The target is a PadR N-terminal domain-containing transcription regulator from Candidatus Izimaplasma: MKQFTKQIKKGLLELVILKLLNDEDLYGYSLIQKVKEKSNNSLDIKDGTLYPILYRLEDSNMIESYWEQIDTTRSKPRKYYKITDNGKTGLNDMLDEYLEISKGINLILNSEVNNNDL

The starting design is a 93-residue minibinder: GAIERVEAALREVWRLQEEMRRVWYKLYDPYLEDEWEEPAEREAEENPLVALIVAYYREVGEPEEAYARALEQLEEAERALEELLEELEEAAA

Co-folded model of the target and the binder:
């Protein structure tokens, strides 16, 4: 992973994961696939990055987990993650903060270099 | 019987995979890498999953790669047990 790309992802992957879980309950592999698919391959999360985020969100009560009801003698049970009401509130707050900061950043990045001073 | 013992071993491997992800969360912030090594070495004396990660870290010098290799060992055990279960079920059919 490029160093700047890693820095950009810091903190934003929680927002992304909460947004995806607000749309549907997902398990670990499906989360990885959805992040890649919905970002048009711009984001690629590994197991070692995904699960610390999920456990941090679970420890803060923004998501919860449950096991798929299956016959355990035949297949591996899937652990699904579900956004909580607290998580929905947190998602809305994080989204508002992100949009405001992004708007400010874009004002600077789109500002014109004053060529008349050269 | 044999099938039941392999199924129990699979459930234990799945439990260990989950535990490895949880210990990794407690030891490592992928965006802040400082101080992971000393706590991990202390925990390794009491937790074999952490000991496995530390052993790989001593080989590769990179914590995320060490974790990936440690988790891969559990995934290899899972695949071997799944293969064995398939063989046992075919023999019983």
């Amino acid at each position: 992973m490029k160093q700047f790309t890693k820095q950009i992802k810091k903190g934003l992957l929680e927002l992304v994961i909460l947004k995806l879980l607000n749309d549907e309950d997902l398990y670990g592999y499906s989360l990885i696939q959805k992040v890649k698919e919905k970002s048009n391959n711009s984001l690629d999360i590994k197991d070692g990055t995904l699960y610390p985020i999920l456990y941090r969100l679970e420890d803060s009560n923004m998501i919860e987990s449950y096991w798929e009801q299956i016959d355990t003698t035949r297949s591996k049970p899937r652990k699904y993650y579900k956004i909580t009401d607290n998580g929905k509130t947190g998602l809305n707050d994080m989204l508002d903060e992100y949009l405001e900061i992004s708007k400010g950043i874009n004002l600077i990045l789109n500002s014109e270099v004053n060529n008349n001073d050269l | 019987g044999a099938i039941e013992r392999v199924e129990a071993a699979l459930r234990e491997v799945w439990r260990l995979q989950e535990e490895m992800r949880r210990v990794w969360y407690k030891l490592y912030d992928p965006y802040l890498e400082d101080e992971w090594e000393e706590p991990a070495e202390r925990e390794a004396e009491e937790n074999p999953l952490v000991a496995l990660i530390v052993a790989y870290y001593r080989e590769v010098g990179e914590p995320e790669e060490a974790y990936a290799r440690a988790l891969e060992q559990l995934e290899e055990a899972e695949r071997a047990l799944e293969e064995l279960l398939e063989e046992l079920e075919e023999a019983a059919a």

The site on the target comprises a basic helical patch (Lys6, Lys10), a helical stretch from Asp47 to Asp59, the strand residues Trp67 and Lys79, and a loop from Thr73 to Pro77. The binder meets it mainly with helices 1 and 4. All structures and outcomes here are computed predictions, and none is measured. Each step makes substitutions in the parent, the best binder up to that point.

Step 1 is E18I in helix 1, where Glu18 hydrogen-bonds to target Tyr55 and forms a salt bridge with Lys79. Predicted affinity is essentially flat, and the parent stays. Ile18 packs against target Trp67, so nonpolar contact may offset the lost polar bonds, although contacts also change elsewhere.

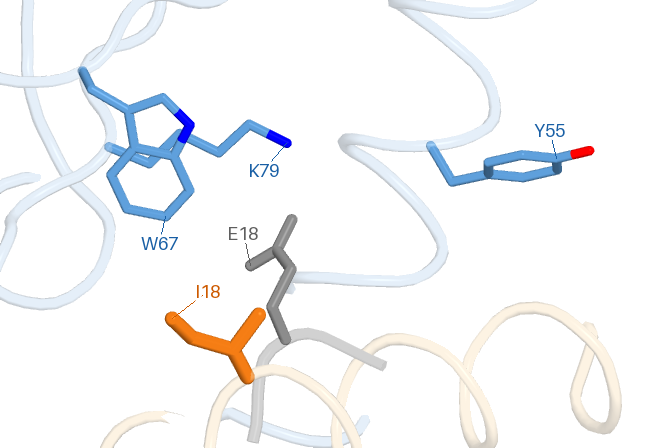
E18I beside target Tyr55, Trp67 and Lys79, with the old side chain in gray, the new one in orange and target residues in blue. Only one of the repeated predictions is pictured each time, with dashes for its possible hydrogen bonds; the text goes by what most predictions agree on, which may be fewer bonds.

Step 2, W24L, replaces a helix 1 tryptophan that lies against target Gly48 and Pro52 and hydrogen-bonds to the Gly48 backbone. Relative to the parent, predicted affinity is maintained, and the substitution is not adopted. Leu24 covers the same residues without the hydrogen bond. Binder Arg21 and Tyr67 lose their bonds to target Asp47, while binder Glu64 gains contacts around Thr49, possibly in compensation.

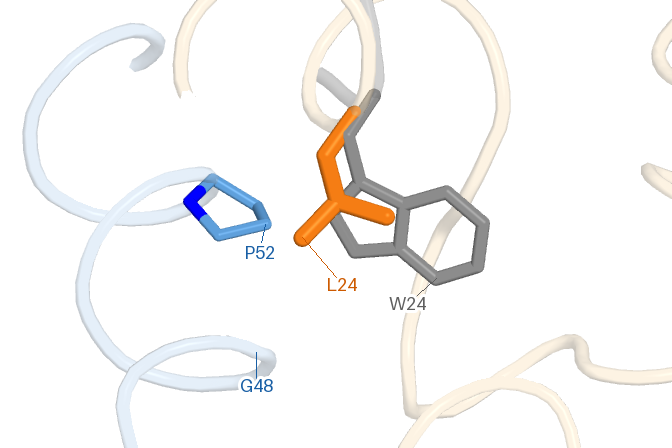
W24L with target Gly48 and Pro52.

Step 3 combines E33L in helix 1 with E78Y in helix 4. The glutamates form salt bridges with target Lys6 and Lys76, respectively. When both are replaced, predicted binding falls sharply, and the pair is discarded. The variant has no reliable placement on the target. Lost charge pairing is a plausible cause, but the two effects cannot be separated.

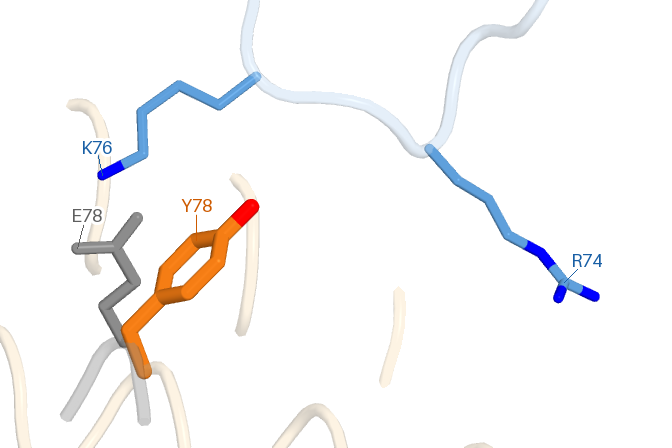
E78Y with target Arg74 and Lys76.

Step 4, E18K, reverses the charge of the residue bonded to target Tyr55 and Lys79. In terms of binding, this variant is predicted to be severely impaired, and it is rejected. No convincing complex emerges. Since neutral isoleucine is tolerated here, repulsion from Lys79 is a likelier explanation than loss of the salt bridge alone.

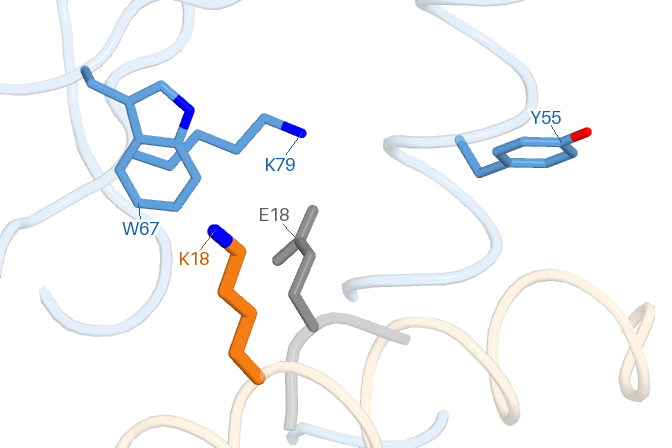
E18K with target Tyr55, Trp67 and Lys79.

Step 5, Y31F, removes the hydroxyl from a helix 1 ring resting on target Lys9 and Lys10. Against the parent, the computed result is better, and the variant takes its place. Phe31 keeps those contacts and adds target Lys6, Leu13 and Ile53. The less polar ring probably settles more readily among lysine stems and aliphatic side chains, with no hydroxyl to desolvate.

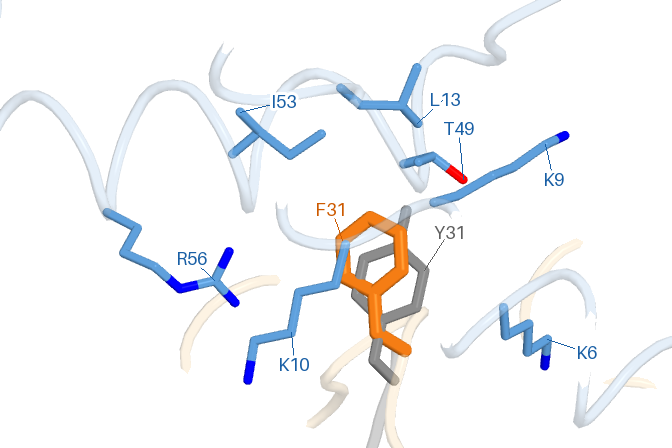
Y31F among target Lys6, Lys9, Lys10, Leu13 and Ile53.

Step 6 pairs E33P with E86L. Glu33 now only grazes target Gln3 and Lys6, and Glu86 in helix 4 has no lasting contact. Predicted affinity is down, and neither is kept. Neither new residue engages the target, and the binder shifts, separating its Arg21 from target Asp47 and its Trp24 from Gly48. Proline may distort the end of helix 1, though its effect is not isolated.

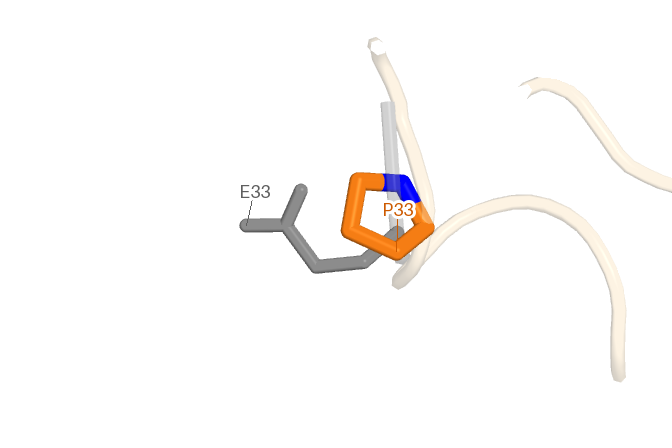
E33P, with the old binder laid onto the new pose and no target residue near enough to draw.

Step 7, R21N, shortens a helix 1 side chain that pairs with target Asp47 and packs against Tyr51. With the parent as reference, predicted affinity decreases greatly, so Arg21 stays. The binder finds no dependable pose. Asparagine lacks both the charge and the reach of arginine, and packing may matter alongside charge, since step 2 loses the salt bridge at no evident cost.

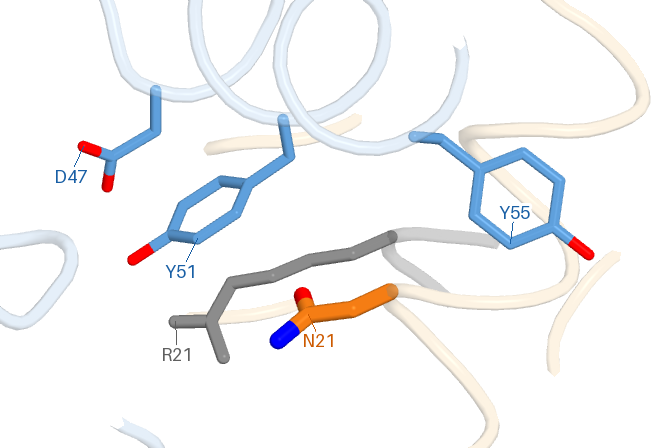
R21N with target Asp47, Tyr51 and Tyr55.

Step 8 introduces Y25D and F31T in helix 1. Tyr25 lies across target Pro52, Tyr55, Arg56 and Asp59, hydrogen-bonding to the last, while Phe31 occupies the patch around Lys10 and Ile53. With these changes, expected binding drops steeply, and both rings are retained. The complex cannot be modelled with confidence. Both substitutions remove broad packing surfaces, and Asp25 may also repel target Asp59.

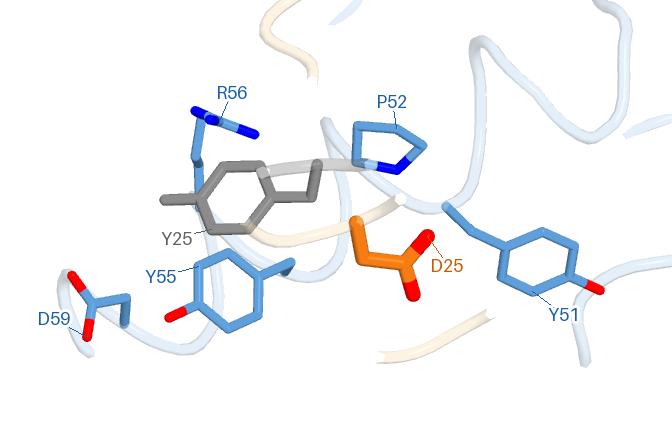
Y25D with target Tyr51, Pro52, Tyr55, Arg56 and Asp59.

Step 9 consists of R22A and L85M. In this parent, Arg22 of helix 1 packs on target Tyr55 and pairs with Asp59, and Leu85 of helix 4 brushes Arg74. The variant's predicted binding is impaired, and it is set aside. Neither replacement holds a contact, and binder Phe31 loses target Lys6. Truncating the arginine is the more obvious loss, but methionine may contribute.

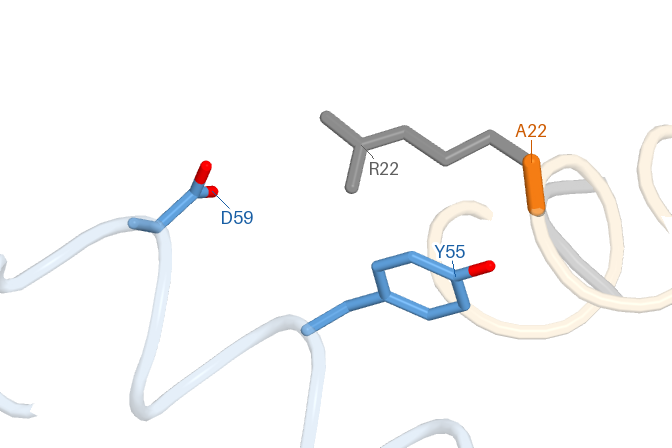
R22A with target Tyr55 and Asp59.

Step 10 joins E33D, at the position grazing target Gln3 and Lys6, with E45R, at a helix 2 position clear of the target. The variant is computed to bind better than the parent and replaces it. Asp33 forms a salt bridge with Lys6, perhaps because the shorter side chain positions its carboxylate more favorably. Arg45 makes no stable contact, though an indirect contribution remains possible.

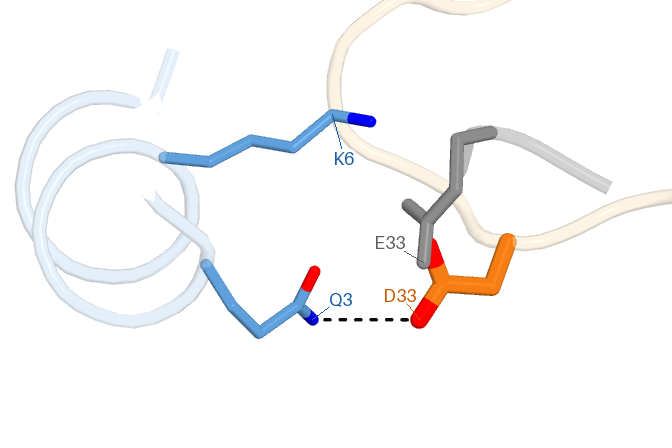
E33D with target Gln3 and Lys6, the old binder laid onto the new pose.

Step 11 makes E18F and R22M. Glu18 contacts target Tyr55, Trp67 and Lys79, while Arg22 rests on Tyr55, close to the like charge of Lys79. Modelled affinity is lower, and the parent stands. Phe18 packs against Trp67 and Lys79 without polar bonds, and Met22 disengages. Binder Arg21 and Trp24 lose their hold on target Asp47 and Gly48, suggesting that the pair unsettles helix 1.

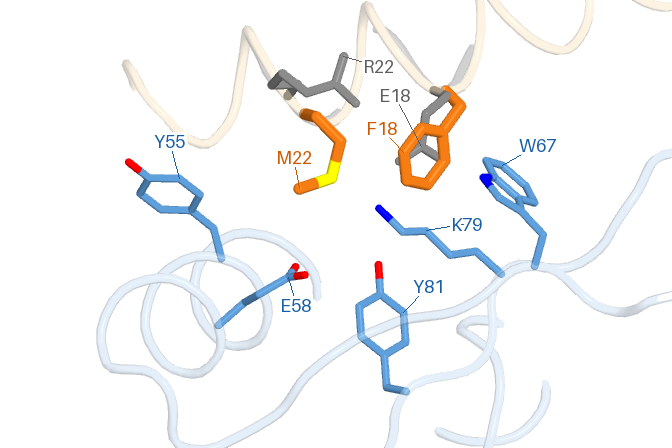
E18F and R22M with target Tyr55, Glu58, Trp67, Lys79 and Tyr81.

Step 12 brings E7D, Q17L and F31W, all in helix 1. Glu7 pairs with target Arg74, Gln17 hydrogen-bonds to Lys76, and Phe31 fills the patch around Lys10. Predicted affinity decreases from that of the parent, and none is carried forward. Asp7 and Leu17 scarcely reach their partners, and the bulkier Trp31 loses target Lys6 and Leu13. Any of these losses could be responsible.

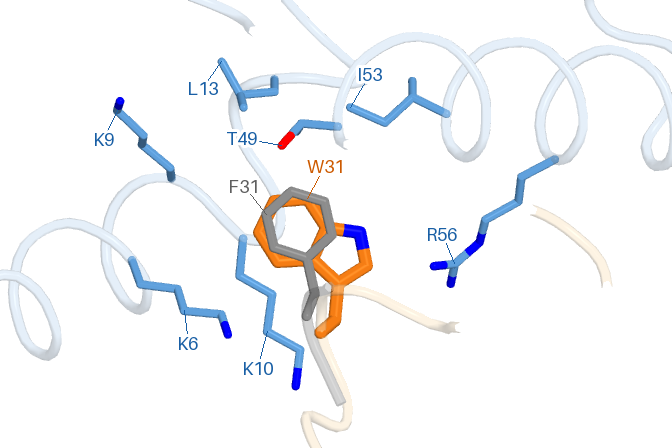
F31W among target Lys6, Lys9, Lys10, Leu13 and Ile53.

Step 13 combines K26R in helix 1 with W36F and E43L in helix 2, none at a position in sustained contact with the target. When these are made, predicted binding goes up, and all three enter the parent. The new residues also stay clear of the target, although binder Arg21 adds packing against target Asp47. The contacts do little to explain the gain.

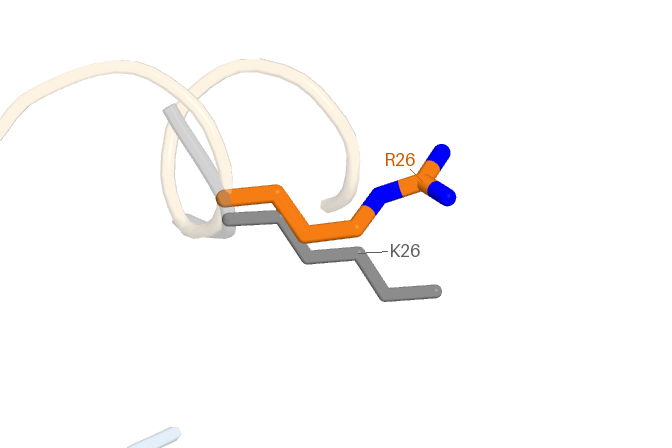
K26R, with no target residue near enough to draw.

Step 14 applies R22W and W24Q to the residues lying against target Tyr55 and against Gly48 and Pro52, respectively. Binding is predicted to be heavily impaired, and the variant is dropped. Yet Trp22 still packs on Tyr55, and Gln24 preserves both the packing and the backbone hydrogen bond. Binder Arg21 loses its packing on target Asp47, but the contacts hardly account for so large a decline.

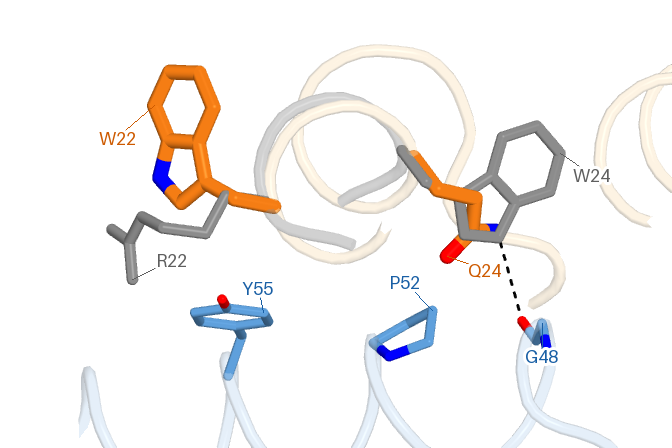
W24Q and R22W with target Gly48, Pro52 and Tyr55.

Step 15 couples R21L with D33T. Arg21 packs along target Asp47, Tyr51 and Tyr55 and pairs with Asp47, and Asp33 pairs with Lys6. The computed outcome is far worse than the parent, which is kept. No trustworthy pose results. This agrees with the sensitivity of position 21 in step 7, although a second salt bridge is removed as well.

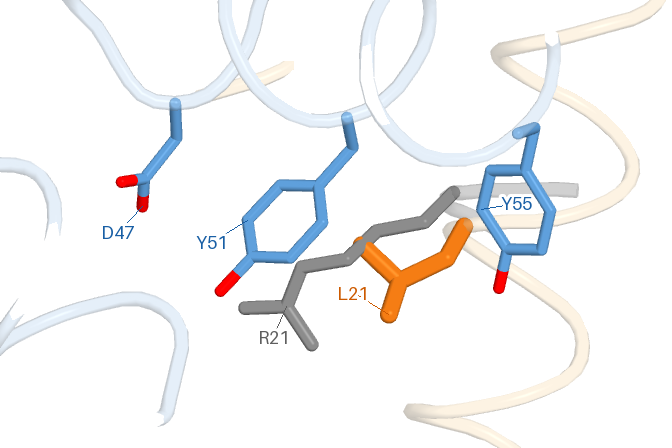
R21L with target Asp47, Tyr51 and Tyr55.

Step 16, W14D, replaces the helix 1 indole that spreads over target Ser75, Lys76 and Pro77. Predicted affinity is sharply down, so Trp14 remains. Asp14 gains a salt bridge with Lys76 but gives up Ser75 and Pro77, and binder Glu18 loses its bond to target Tyr55. An exposed ion pair apparently cannot replace broad aromatic packing on this loop.

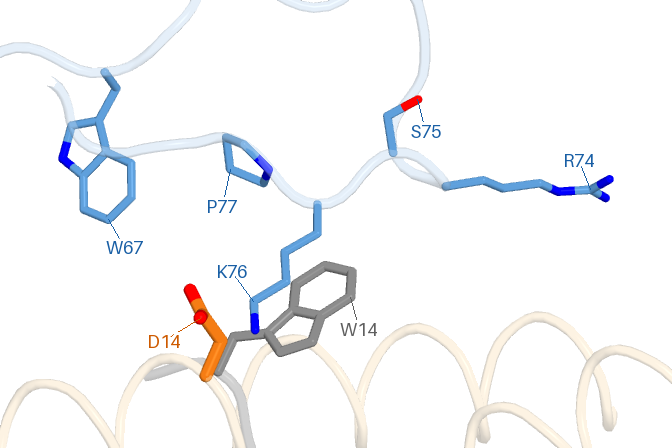
W14D with target Trp67, Arg74, Ser75, Lys76 and Pro77.

Step 17 introduces Q17E and E89I. Gln17 hydrogen-bonds to target Lys76, and Glu89 in helix 4 forms a salt bridge with Arg74. Predicted affinity increases over the parent, and both are carried forward. Glu17 now makes a salt bridge with Lys76, and Ile89 packs against Arg74. Elsewhere, binder Arg22 pairs with target Glu58, binder Asp29 switches from target Lys10 to Arg56, and binder Asp33 releases target Lys6. An acid plausibly suits the basic loop, but neither substitution can be credited alone.

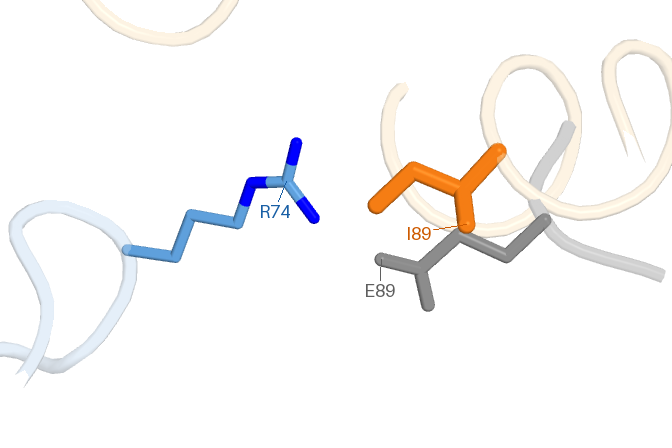
E89I with target Arg74.

Step 18 makes Y67E and I89Q in helix 4. Binder Tyr67 hydrogen-bonds to target Asp47 and packs on Gly48, and Ile89 rests against Arg74. With both changes, expected binding goes down steeply, and the parent is retained. Gln89 hydrogen-bonds to Arg74, but binder Glu67 and Glu75 now lie near target Asp47. Repulsion among these acids, together with the lost ring, is the likely cause.

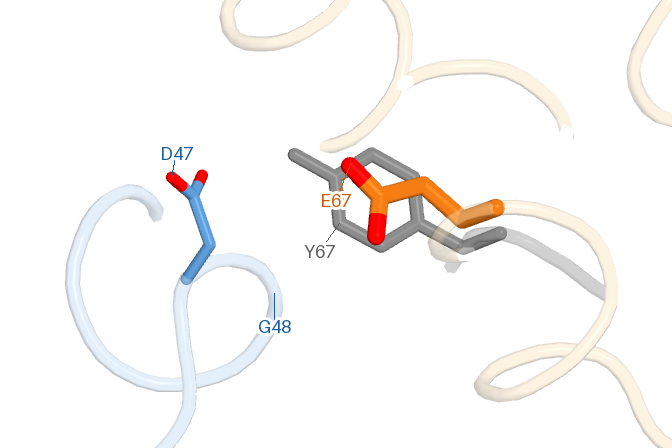
Y67E with target Asp47 and Gly48.

The best design comes from step 17 and carries Q17E, K26R, Y31F, E33D, W36F, E43L, E45R and E89I. Its interface is modelled with confidence, and it is predicted to bind far better than the starting design.

Its sequence is: GAIERVEAALREVWRLEEEMRRVWYRLYDPFLDDEFEEPAERLARENPLVALIVAYYREVGEPEEAYARALEQLEEAERALEELLEELIEAAA

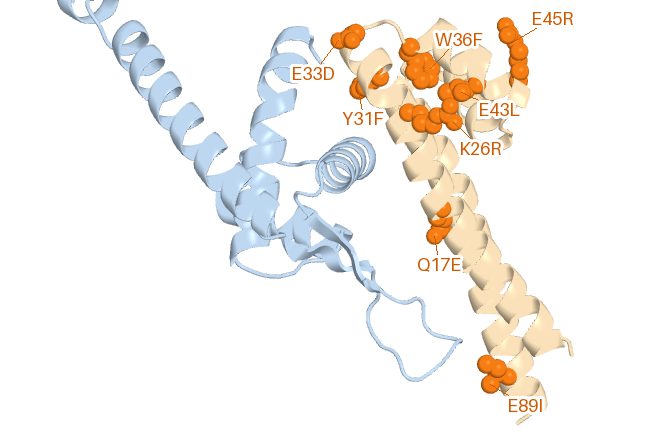
The final complex, with the target in pale blue, the binder in pale orange and side chains that differ from the start as orange spheres.

For this target, the predictions favor large side chains along binder helix 1, flanked by complementary charges. The clearest preferences, from single substitutions, are tryptophan at binder position 14 on the Ser75 to Pro77 loop, arginine at 21 against Asp47 and Tyr51, and phenylalanine at 31 by the Lys6 patch. Position 24, over Gly48 and Pro52, accepts tryptophan or leucine, and position 18 accepts glutamate or isoleucine.

Combined substitutions give weaker support for keeping Arg22, Tyr25 and Tyr67 in the binder, facing the target's Asp47 to Asp59 stretch. They also favor acids at binder positions 7, 17 and 78 toward target Arg74 and Lys76, and one near position 33 toward Lys6, a role that Asp34 fills in the final model.

The predictions argue against a positive charge at position 18 near target Lys79 and against trading an interface ring for a small polar residue, even one that gains a salt bridge. Less certainly, they disfavor an acid facing target Asp47 and a proline at the end of helix 1.